Nanobody variants against an AroM family protein

The target was an AroM family protein from Sutterella wadsworthensis.

Target sequence: MKKFATLTIGQAPRPDLAPVFNAIAPAGTEVVHAGCLDGLTKAEVDKQFAPVESEGLLTSRMLDGTAVVLGKSAVRKALQEKIHQLEKAGCSPIVLLCTGEFEGLTTEKVRLIEPDRLLPPVFAALLNPLQVGVMVPLIEQAQSELNKWRGSCKDGRLIES

Starting nanobody, numbered sequentially along the chain: QVQLVESGGGLVQAGDSLTLSCAASGRIFSLLAIGWFRQHPGKEREFVASILWDGNKTYYADSVKGRFTISRDDVKNMVYLQMNSLKPEDTAVYYCAALVEPDELNSPTGYDYWGQGTQVTVSS

All structures and outcomes described here were computed, and none was measured in an assay.

(1) Asp54Tyr + Glu101Trp ranked far lower than the starting design. Binder Glu101 in CDR3 had formed a salt bridge with target Arg14, while Asp54 in CDR2 had only grazed target Ala67. Tryptophan cannot keep that charge pairing, and both replacements added bulk. The variant could not be placed reliably on the target, so the cause remained uncertain.

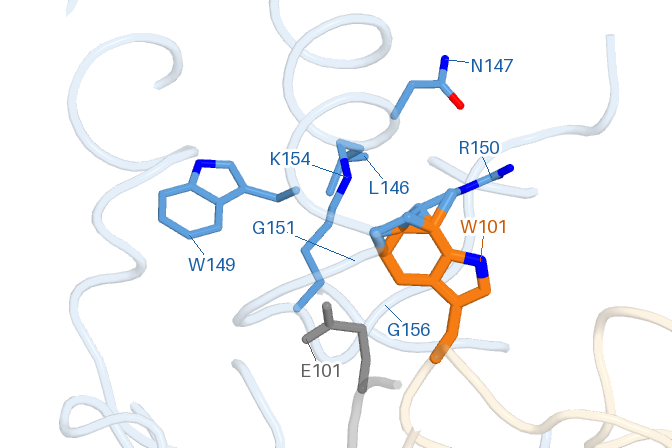
Glu101Trp is shown near target Trp149, Arg150 and Lys154, with the old side chain in gray, the new one in orange and target residues in blue. Throughout, dashed lines are the polar contacts of just the one model drawn; the text counts only contacts that most of the models share.

(2) Leu31Ile + Glu104Ile + Thr109His came out ahead in the prediction and became the best design so far. In CDR3, Ile104 gave up the glutamate's salt bridge with target Lys72 but still lay against target Leu58, a suitable partner for a hydrophobic side chain. Neither Ile31 in CDR1, which lost a backbone hydrogen bond to target Arg61, nor His109 made a lasting contact. The binder settled differently, adding hydrogen bonds from Asp103 to target Thr59 and from Asn106 to the backbone of target Glu55. Two like-charge encounters also disappeared, so the gain may have come from the overall fit.

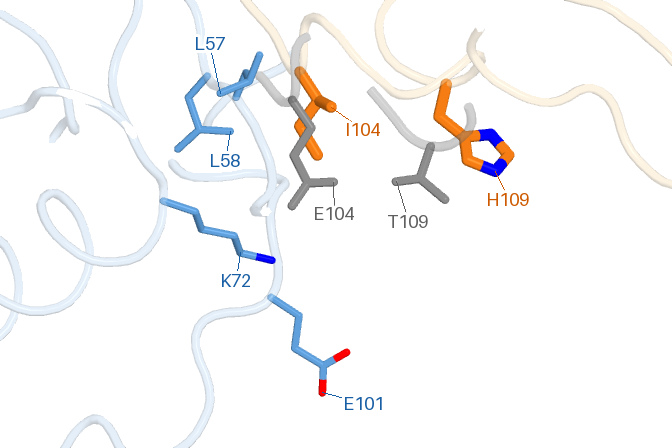
Glu104Ile and Thr109His are shown with target Leu57, Leu58 and Lys72.

(3) The predicted effect of Val100Asp + Pro102Gln + Asn106Arg was strongly negative, and no dependable binding arrangement emerged. Within CDR3, Pro102 had rested on target Ser60, and Asn106 had hydrogen-bonded to the backbone of target Glu55 and Leu57. Losing the proline's rigidity or the asparagine's short polar reach could have unsettled the loop. Binder Val100 had only brushed target Arg61.

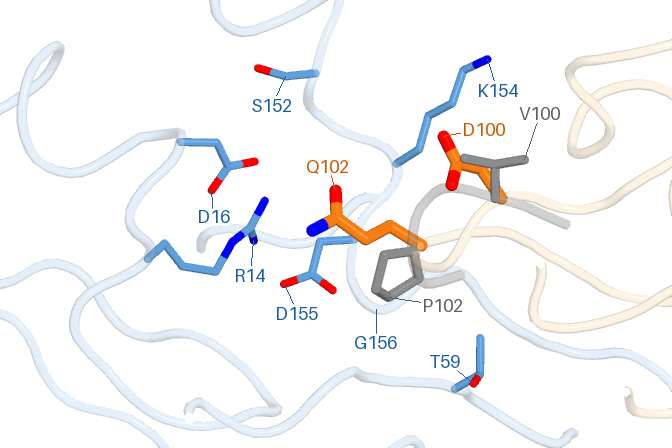
Pro102Gln and Val100Asp are shown with target Arg14, Asp16 and Thr59.

(4) Tyr59Arg + Pro102Ser + Tyr111Leu also ranked far lower. The ring of binder Tyr59 in CDR2 had covered target Leu57 and Val69, a hydrophobic patch poorly suited to a charged arginine. The binder also lost Pro102 again, along with Tyr111, which had made only glancing contact with target Lys154. Without a trustworthy model of the complex, these losses could not be separated.

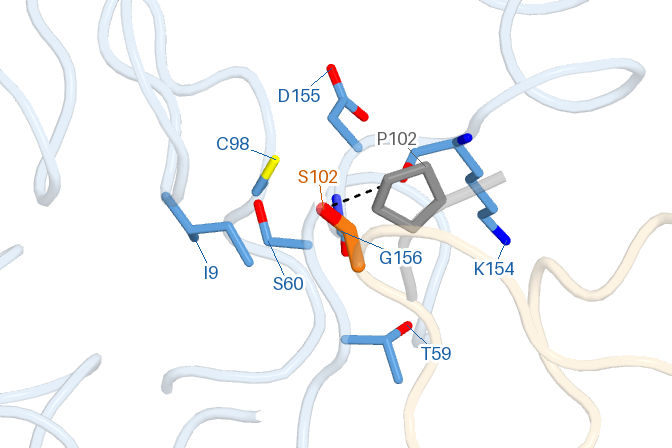
Pro102Ser is shown with target Ile9, Thr59 and Ser60.

(5) Tyr59Trp + Val100Ile + Asp103Gly was predicted to bind much more weakly than the best design so far. Binder Trp59 still covered target Leu57 and Val69, and Ile100 made no lasting contact. Gly103 kept the backbone-to-backbone hydrogen bond with target Thr59 but lost a second bond to that residue, perhaps because glycine loosened the loop. The repositioned binder gained a salt bridge from Lys57 to target Asp46, which did not rescue it.

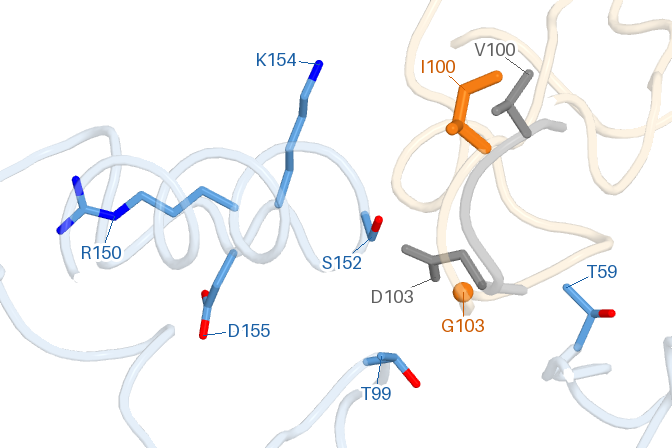
Asp103Gly and Val100Ile are shown with target Thr59, Arg150 and Ser152.

(6) Asp103Leu + Tyr113Phe came out far behind in the prediction, with no reliable placement on the target. Binder Tyr113 had made no stable contact, which left position 103 as the likelier cause. Its two hydrogen bonds to target Thr59 had used the binder's backbone, but a hydrophobic leucine may have fitted the surroundings too poorly to hold that backbone in place.

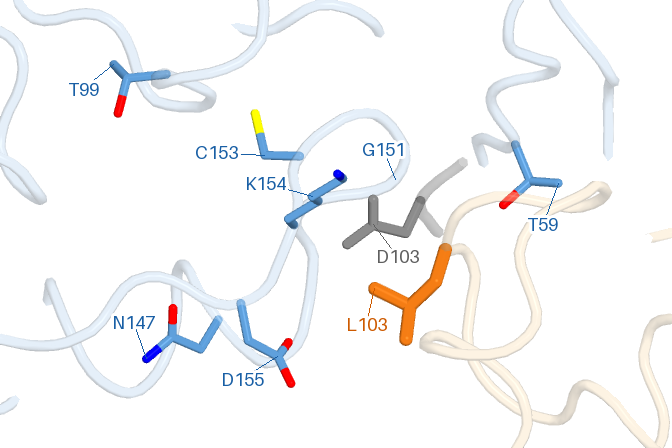
Asp103Leu is shown with target Thr59, Thr99 and Gly151.

(7) Ile104Glu + His109Thr, which undid two edits of variant 2, ranked lower. Binder Glu104 regained its salt bridge with target Lys72, and Thr109 skimmed target Lys154. As the binder moved, however, Asp103 and Asn106 lost their recently gained hydrogen bonds, and Leu105 lost contact with target Thr59. Ile104 and His109 therefore appeared useful as a pair, and both were kept.

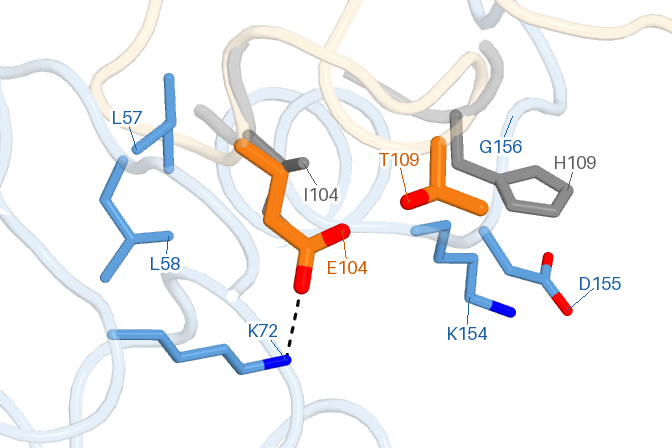
Ile104Glu and His109Thr are shown with target Leu58, Lys72 and Lys154.

(8) Leu32Glu + Leu52Tyr + Gly110Trp was predicted to be very harmful. Binder Leu32 in CDR1 had leaned on target Arg61, Leu52 in CDR2 had met target Val69, and Gly110 had just reached target Lys154. Glutamate might have paired with the arginine, but the variant yielded no credible complex. Crowding by the two new aromatic rings was one possible explanation.

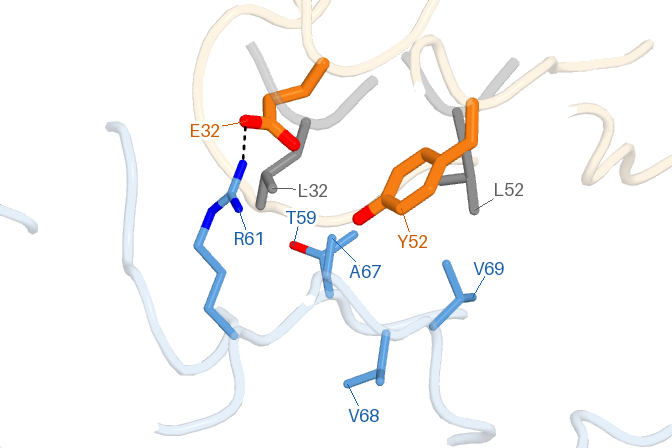
Leu52Tyr and Leu32Glu are shown with target Arg61, Ala67 and Val69.

(9) For Tyr59Thr + Asp112Gly, the predicted effect was negative. The small threonine at binder position 59 scarcely reached target Leu57 and no longer met Val69, which probably left that patch less well covered. Gly112 lost the aspartate's faint contacts with target Arg150 and Lys154. The binder also shifted, separating Ile104 from target Leu58 and costing Asp103 one hydrogen bond to target Thr59.

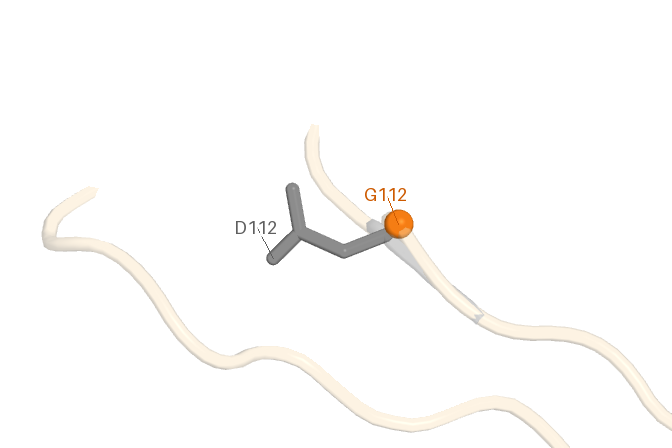
Asp112Gly is shown with the old binder laid onto the new pose and no target residue close enough to be drawn.

(10) Leu32Ile + Ile104Leu + Leu105Gln ranked far lower and could not be positioned with confidence. The first two edits exchanged similar hydrophobic side chains beside target Arg61 and Leu58. The third put a polar amide where binder Leu105 had nestled among target Leu57, Thr59 and Val69 while pairing with the backbone of Leu57. This was the largest chemical change and the most plausible source of the loss.

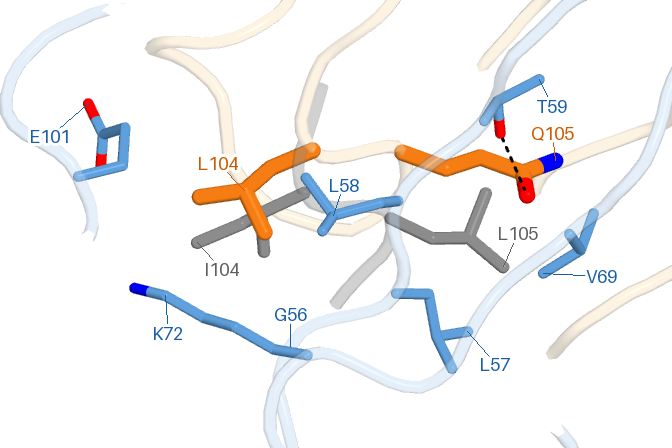
Leu105Gln and Ile104Leu are shown with target Leu57, Leu58, Thr59 and Val69.

(11) Leu32Ile + Asp103Asn was predicted to bind more tightly and became the best design so far. In the adjusted arrangement, binder Ile32 touched target Thr59 as well as Arg61, suggesting that this edit alone had not spoiled variant 10. Binder Asn103 kept both hydrogen bonds to target Thr59 and added one to the backbone of target Ser152. An amide can donate a hydrogen bond to a backbone carbonyl, which a charged aspartate cannot, although either edit could have supplied the gain.

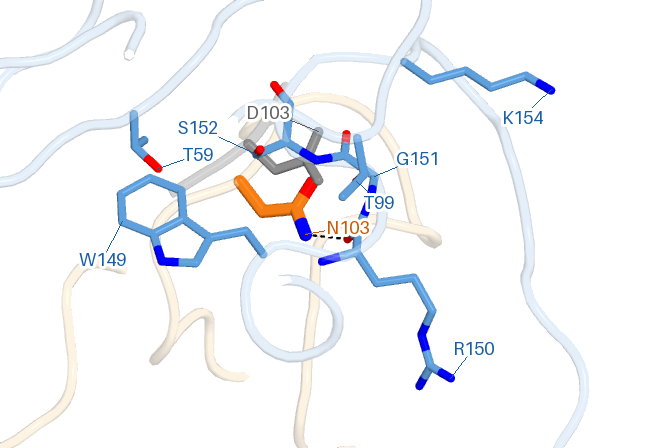
Asp103Asn is shown with target Thr59, Trp149 and Ser152.

(12) Ser30Glu + Leu52Met + Leu99Glu ranked higher, and all three edits were carried forward. Binder Glu30 kept a backbone hydrogen bond to target Arg61, and Met52 preserved the hydrophobic contact with target Val69. The clearest change was in CDR3, where Leu99 had hardly reached target Thr59 but Glu99 lay against it and formed a hydrogen bond. A carboxylate suits a threonine hydroxyl, so this contact may have contributed.

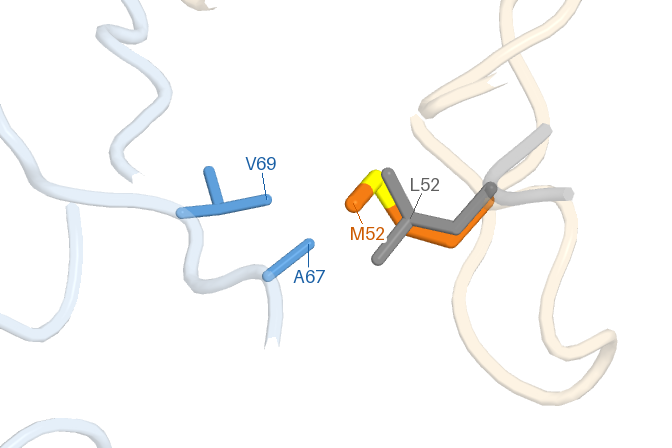
Leu52Met is shown with target Ala67 and Val69.

(13) Tyr59Gln + Asn103Phe came out far behind in the prediction, leaving no convincing complex. Glutamine removed the binder's aromatic cover from target Leu57 and Val69. Phenylalanine placed a large ring where binder Asn103 had bonded to target Thr59 and Ser152, with no polar side-chain group to offer. Either change could have accounted for the result.

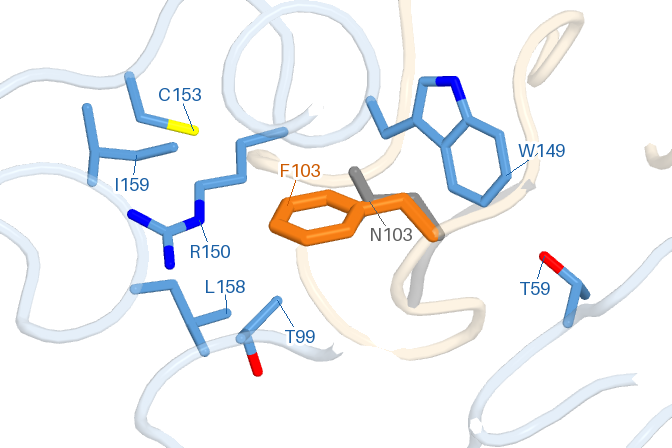
Asn103Phe is shown with target Thr59, Trp149 and Arg150.

(14) Met52Leu + Pro102Thr was predicted to bind more weakly. Binder Leu52 met target Val69 just as methionine had. Pro102 had fitted against target Ser60, Arg61 and Trp149, whereas Thr102 touched only target Thr59 and Ser60. Binder Glu30 and Ile32 also lost their contacts with target Arg61. These changes pointed to the proline, whose ring both constrains a loop and sits well against tryptophan.

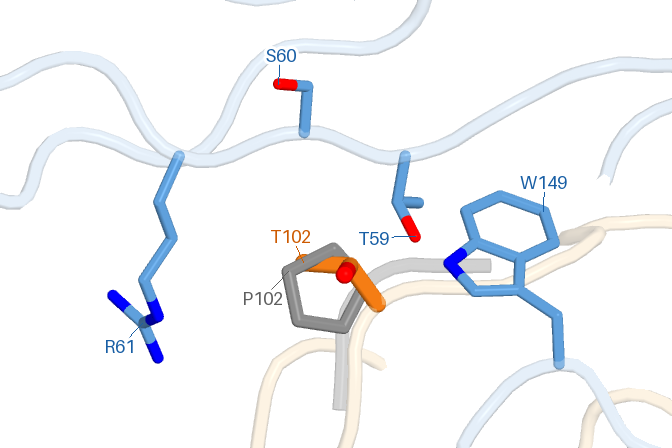
Pro102Thr is shown with target Thr59, Ser60, Arg61 and Trp149.

(15) Asn103Ser + Ile104Glu was predicted to be harmless, ranking about level with the best design so far, which was retained. Binder Ser103 kept both hydrogen bonds to target Thr59 but lost the one to Ser152. Glu104 still lay against target Leu58, this time without a salt bridge. Unless the edits offset each other, neither the Ser152 bond nor isoleucine at binder position 104 was essential.

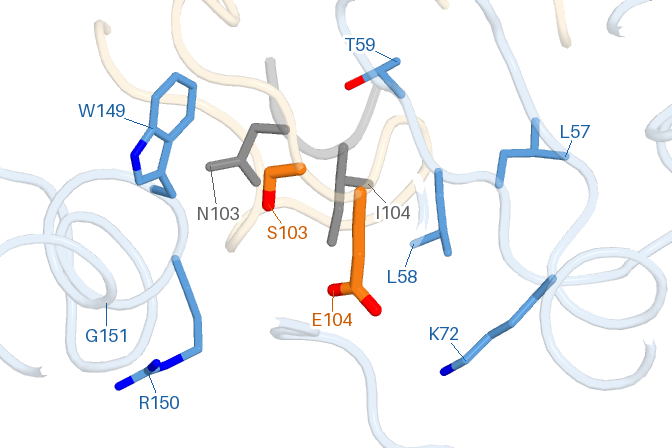
Asn103Ser and Ile104Glu are shown with target Leu58, Thr59 and Lys72.

Variant 12 was the best design overall. It ranked far higher than the starting nanobody, and its interface was predicted with moderate confidence. It carried Ser30Glu + Leu31Ile + Leu32Ile + Leu52Met + Leu99Glu + Asp103Asn + Glu104Ile + Thr109His.

Final sequence: QVQLVESGGGLVQAGDSLTLSCAASGRIFEIIAIGWFRQHPGKEREFVASIMWDGNKTYYADSVKGRFTISRDDVKNMVYLQMNSLKPEDTAVYYCAAEVEPNILNSPHGYDYWGQGTQVTVSS

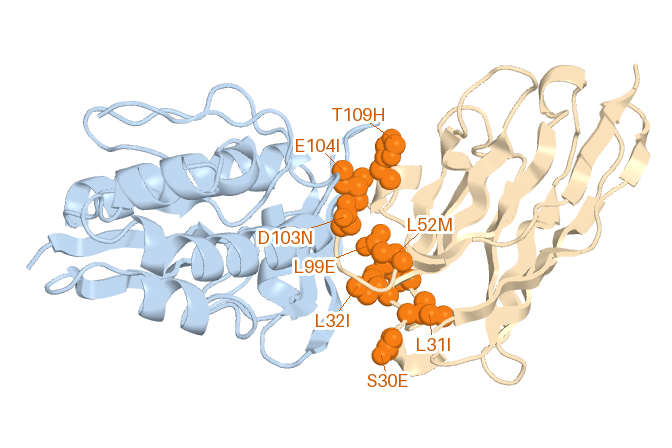
The whole final complex is shown with the target in pale blue, the binder in pale orange and the side chains that differ from the start as orange spheres.

The predictions favored a binder whose CDR3 lay along the target strand from Leu57 to Arg61, with backbone pairing from binder position 103 to target Thr59 and from 105 to target Leu57. In that loop, they favored proline at 102 against target Trp149, a small polar side chain at 103 (asparagine, serine or aspartate), leucine at 105, and asparagine at 106 to bond with the target backbone. Binder position 104 accepted isoleucine or glutamate over target Leu58, and the salt bridge to target Lys72 was dispensable.

Around this core, the favored design covered target Leu57 and Val69 with binder Tyr59, supported by Met52 on the valine. It met target Thr59 with Glu99 and Ile32, and target Arg61 with Ile32 and the backbone of Glu30. The predictions argued against replacing binder Tyr59 or Pro102, putting glycine or a bulky hydrophobic residue at 103, or making 105 polar. Because every variant combined several edits, these preferences remained inferences, best supported at the repeatedly varied binder positions 59, 102 and 103.